Client: The target is YybR, a putative HTH-type transcriptional regulator from Pseudomonadota, possibly just one domain of it: MTKPTQKRGTGCPVTFALDSFGDRWSLIIIRDIMVHGKKTYTAFLESDESIATNILINRLKQLETDGIVKKTRDPENRRSYTYTLTSKGRDLAPVLMEMIRWSGKYDTRPEAMKDAANAITQDPEDFERRLRETAP

The starting nanobody is: QVQLQESGGGLVQPGGSLRLSCAASGTGARLSSAGWYRQAPGKERELVASIYGKGGTKYAESVEGRFTISRDNVKNTLYLQMNSLKPEDTAMYYCRDAIHESWGQGTQVTVSS

How does it sit?

Consultant: It has no reliably predicted placement on the target. All structures and binding outcomes here come from modeling, not measurement. Numbering runs sequentially along each chain, without an antibody scheme.

Client: What does Y52L do in the nanobody's CDR2?

Consultant: It is predicted to be harmful. An aromatic ring gives way to a smaller aliphatic side chain, but neither version docks convincingly, so contacts cannot explain the loss.

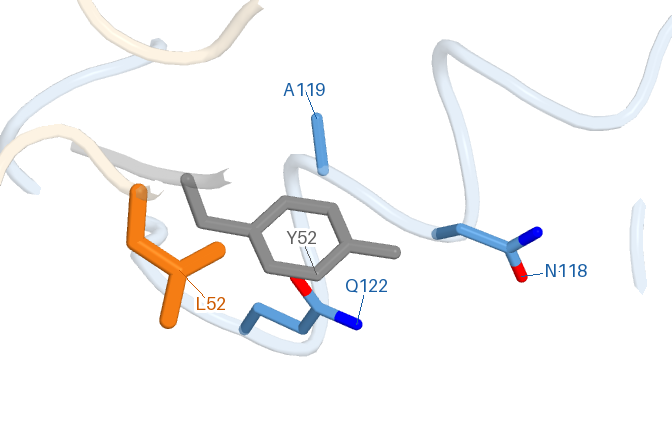
Y52L near target Asn118, Ala119 and Gln122, with the old side chain gray, the new one orange and target residues blue. The close-ups each come from a single predicted structure, whose polar contacts are dashed; only those that persist from model to model count as bonds in the text.

Client: What about S33N, Y52N and E101S, one in each CDR?

Consultant: Computed binding goes down. All three positions end up polar and uncharged, the placement stays uncertain, and no single mutation can be blamed.

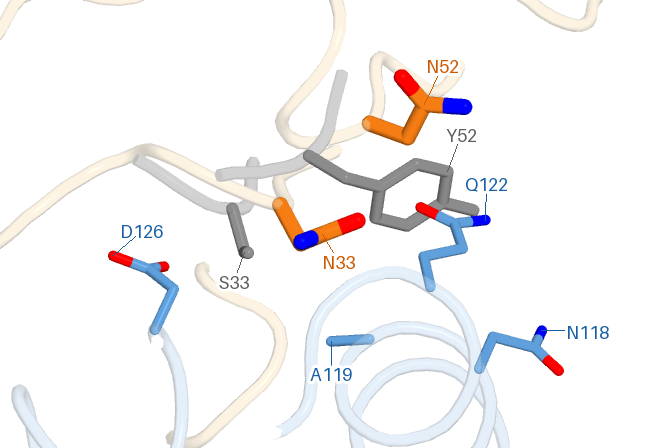
Y52N and S33N with target Asn118, Ala119, Gln122 and Asp126.

Client: And S32Q, S33N, K54N and A98H?

Consultant: That variant is inferior by the score. It enlarges three small loop residues and removes a CDR2 charge, still without a dependable interface to interpret.

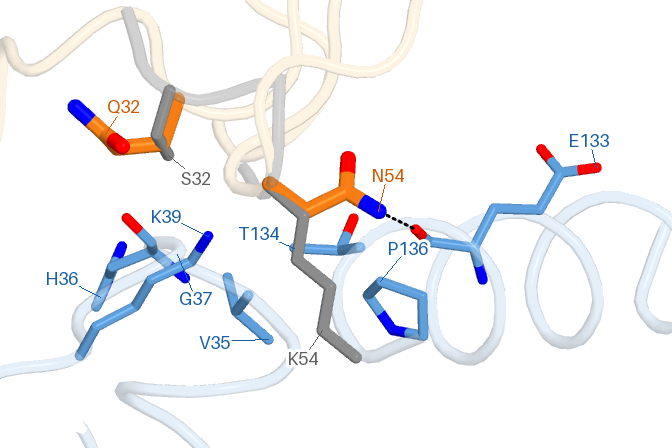
K54N and S32Q, the old binder overlaid on the new pose, with target residues including Val35, His36 and Glu133.

Client: What happens with I99V in CDR3?

Consultant: Computed binding goes up sharply. The nanobody now settles into a definite pose, with Val99 against the target's helical Phe127, Arg130 and Leu131. Valine is one methylene smaller than isoleucine, so I infer that this largely hydrophobic patch offers limited room. This becomes the parent sequence.

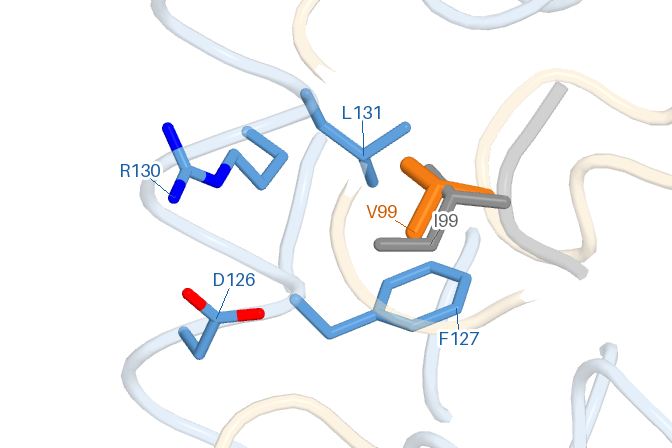
I99V with target Asp126, Phe127, Arg130 and Leu131.

Client: How does K58E in CDR2 compare with that?

Consultant: It is expected to be a much weaker binder. Lys58 has no consistent target contact, and Glu58 only grazes target Gln122. Elsewhere, the framework's Tyr37 and Trp103 lose their packing on target Met113. Binder Arg30 gains a backbone hydrogen bond to target Arg130 but nears the like-charged Arg129. The loss may reflect this wider shift more than anything at position 58.

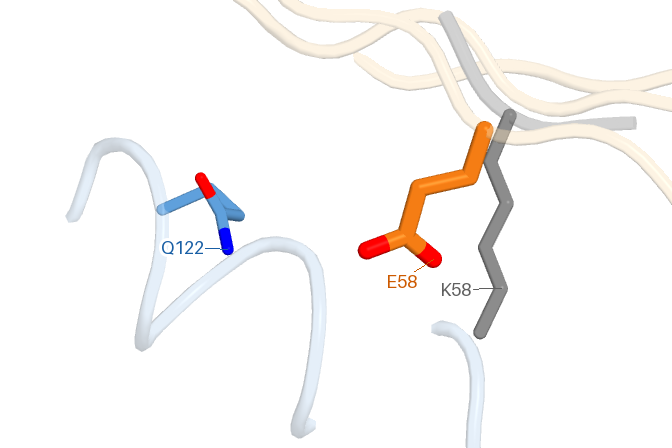
K58E with target Gln122.

Client: Suppose we combine T27S and G28I in CDR1 with G53D and K54Y in CDR2?

Consultant: That is predicted to be very harmful, and the pose becomes unreliable. In the parent sequence, Lys54 packs against target Asp123 and makes a backbone hydrogen bond with it, while Gly53 brushes Asp123 and Asp126. An aspartate there could be repelled, though its effect is not isolated.

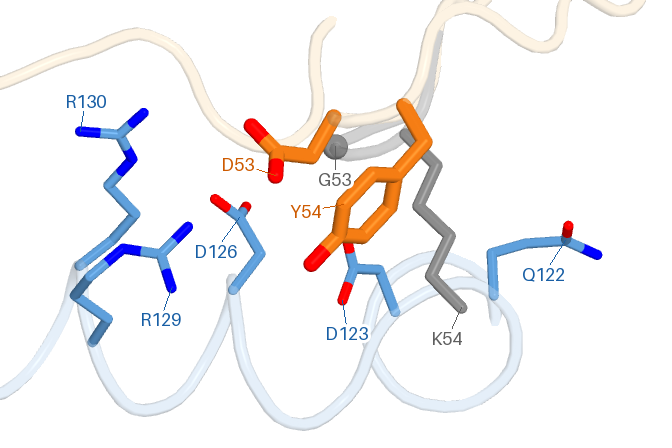
K54Y and G53D overlaid on the parent's pose, with target residues including Asp123 and Asp126.

Client: What about A98L in CDR3?

Consultant: Computed binding falls. Leu98 keeps alanine's contact with target Asp115 and reaches Ala119, but binder Arg96 loses its packing and salt bridge with Asp115. The extra bulk may displace that pairing. Binder Arg30 gains bonds to target Glu133 and Arg130 while approaching Arg129, which apparently does not compensate.

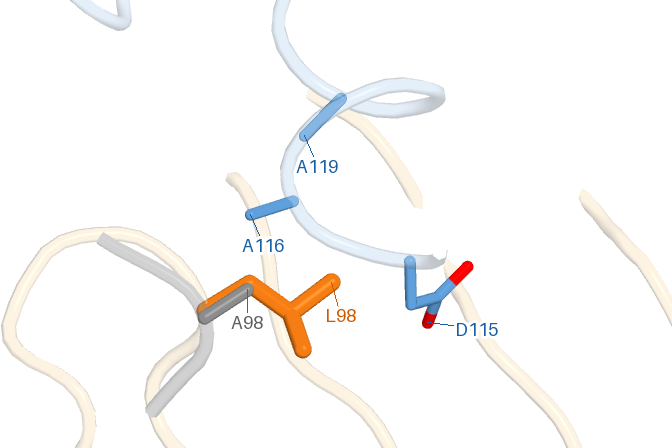
A98L with target Asp115, Ala116 and Ala119.

Client: And Y52H, G53D and E101R together?

Consultant: They are far inferior by the score, leaving no trustworthy pose. The parent's Tyr52 lies against target Asn118, Ala119 and Gln122, and its Glu101 touches Val35 and hydrogen-bonds to His36. A smaller ring, an acid beside target acids or the charge reversal could each contribute.

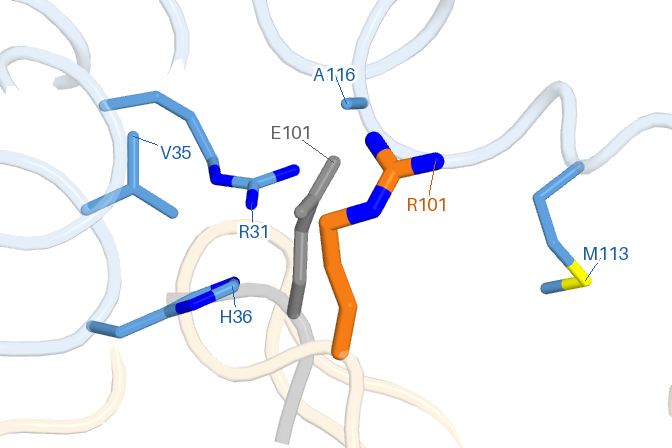
E101R overlaid on the parent's pose, with target residues including Arg31, Val35 and His36.

Client: How do R30K, Y52P, R96N and E101D fare?

Consultant: Computed binding drops steeply, and the docking turns uncertain. Lysine keeps the charge at 30, but proline removes the Tyr52 ring, asparagine cannot replace Arg96's salt bridge to target Asp115, and aspartate shortens the reach toward His36. Their effects cannot be separated.

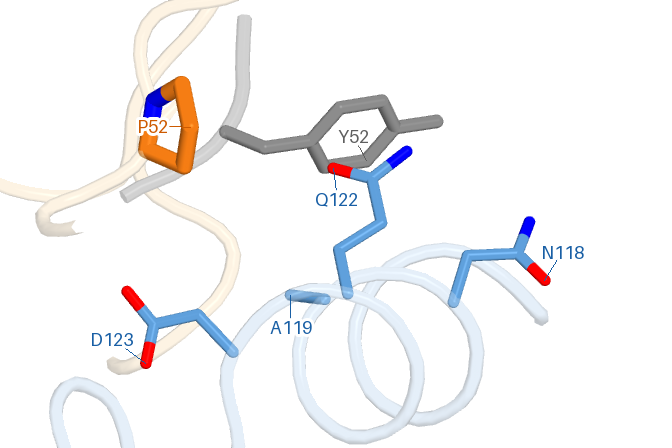
Y52P with target Asn118, Ala119, Gln122 and Asp123.

Client: What about R30K with G53S and E101Q?

Consultant: This combination is predicted to be helpful. Lys30 still rests on target Arg130, without arginine's close like-charge approach. Ser53 fills space beside target Asp123 and Asp126 and hydrogen-bonds to Asp123, although binder Lys54 loses its backbone bond there. Gln101 keeps target Val35 and adds Ala116, giving up the His36 bond, while binder His100 gains a backbone bond to His36. The credit goes to the set, and all three join I99V in the parent sequence.

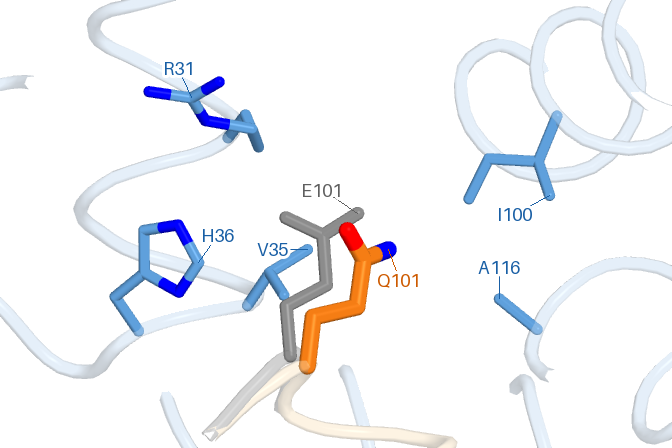
E101Q with target residues including Val35, His36 and Ala116.

Client: Then what does Q101S do?

Consultant: It is expected to give a weaker binder. Glutamine packs against target Val35 and Ala116, whereas serine only skims Val35 and His36, and binder His100 loses its backbone bond. Serine is probably too short. The loss comes despite new links from binder Lys30 to target Glu133, and from Ser32 and Asp97 to target Arg130.

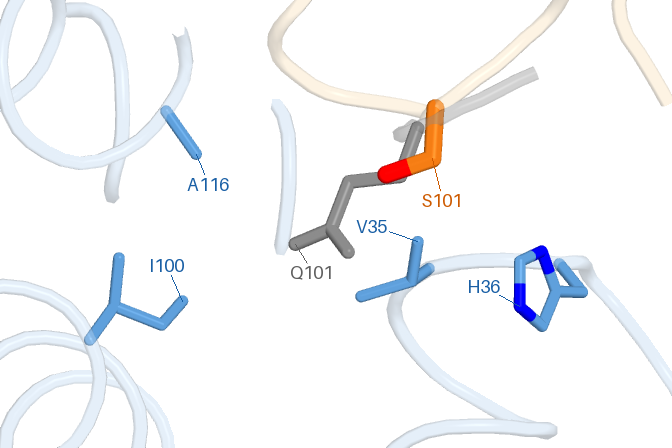
Q101S with target Val35, His36, Ile100 and Ala116.

Client: And T27S, S33L, Y52F and S53W?

Consultant: By the score, that variant is greatly inferior, and it has no settled placement. Binder Thr27 and Ser33 make only glancing contacts, and phenylalanine keeps the ring at 52. Tryptophan, however, puts great bulk where Ser53 bonds to target Asp123, so crowding is plausible but unproven.

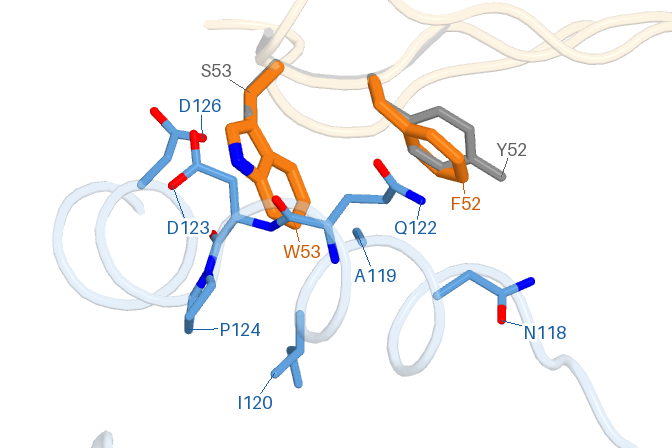
Y52F and S53W overlaid on the parent's pose, with target residues including Asn118, Gln122 and Asp123.

Client: What comes of T27N, S32E, Y52H and R96N?

Consultant: Computed binding goes far down, with no clear pose. Binder Ser32 hydrogen-bonds to target Asp126, which glutamate might repel. The variant also alters the Tyr52 packing and removes Arg96, which contacts target Met113 and pairs with Asp115.

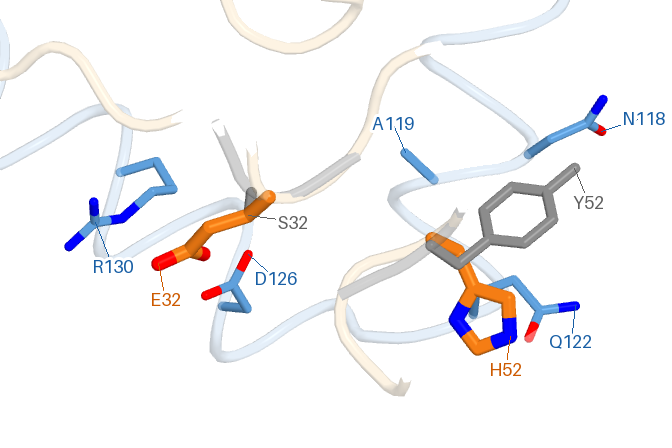
Y52H and S32E overlaid on the parent's pose, with target residues including Asn118, Gln122 and Asp126.

Client: How about G28D, Y52H and R96G?

Consultant: These are predicted to be severely harmful, and the placement is again doubtful. Aspartate adds an acid where Gly28 brushes target Glu133 and Thr134. Losing Tyr52 and Arg96 recurs from other weak variants, which suggests they matter without singling out either.

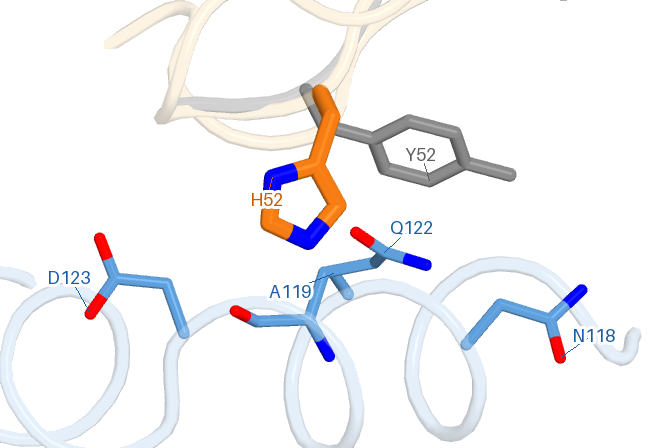
Y52H overlaid on the parent's pose, with target Asn118, Ala119, Gln122 and Asp123.

Client: And G28E, A29S, K58E and H100L?

Consultant: That variant is superior by the score and is carried forward. Where Ala29 has no lasting contact, Ser29 hydrogen-bonds to target Arg130 and Glu133. Binder Ser32 and Asp97 also engage Arg130. Leu100 gives up histidine's bonds to target His36 and Thr134 and touches only lightly, while neither new glutamate holds a contact. The polar network may drive the gain, but no mutation is isolated. K58E, so costly alone earlier, evidently depends on context.

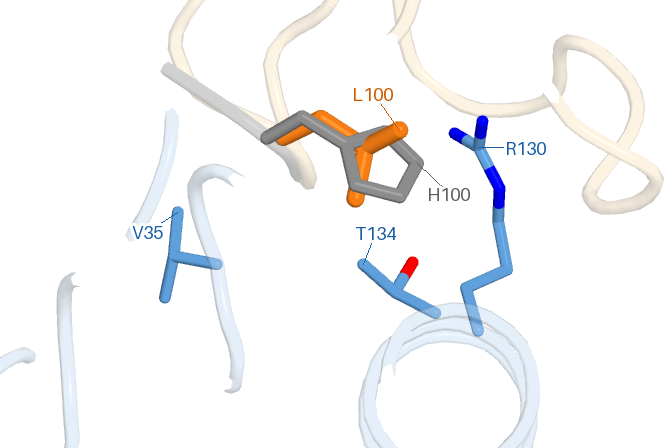
H100L with target Val35, Arg130 and Thr134.

Client: Which design comes out best overall?

Consultant: That last variant, carrying G28E, A29S, R30K, G53S, K58E, I99V, H100L and E101Q. It has a confidently modeled interface and is predicted to bind far better than the start: QVQLQESGGGLVQPGGSLRLSCAASGTESKLSSAGWYRQAPGKERELVASIYSKGGTEYAESVEGRFTISRDNVKNTLYLQMNSLKPEDTAMYYCRDAVLQSWGQGTQVTVSS

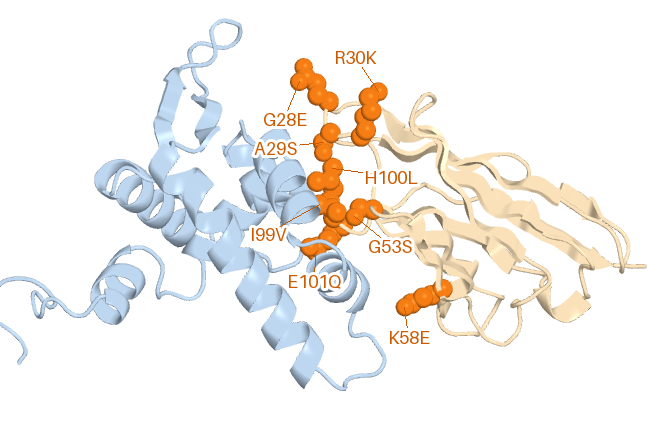
The whole final complex, target pale blue and binder pale orange, with side chains that differ from the start as orange spheres.

Client: So what does this target want from a binder?

Consultant: The predictions favor a compact hydrophobic valine at binder position 99, against target Phe127 and Arg130. They favor polar partners around that arginine, namely binder Ser29, Lys30, Ser32 and Asp97, and a small hydrogen-bonding serine at 53 beside target Asp123. Binder Tyr52 covers target Asn118, Ala119 and Gln122. Binder Arg96 supplies a positive charge for target Asp115, with Ala98 staying small nearby. Position 101 suits a glutamine long enough to reach target Val35 and Ala116, and the framework's aromatic Tyr37 and Trp103 rest on target Met113.

They disfavor extra bulk at 98 or 99 and serine at 101. Less certainly, since the mutations come in groups, they argue against acids at 32 or 53, tryptophan at 53, and replacing Tyr52 or Arg96.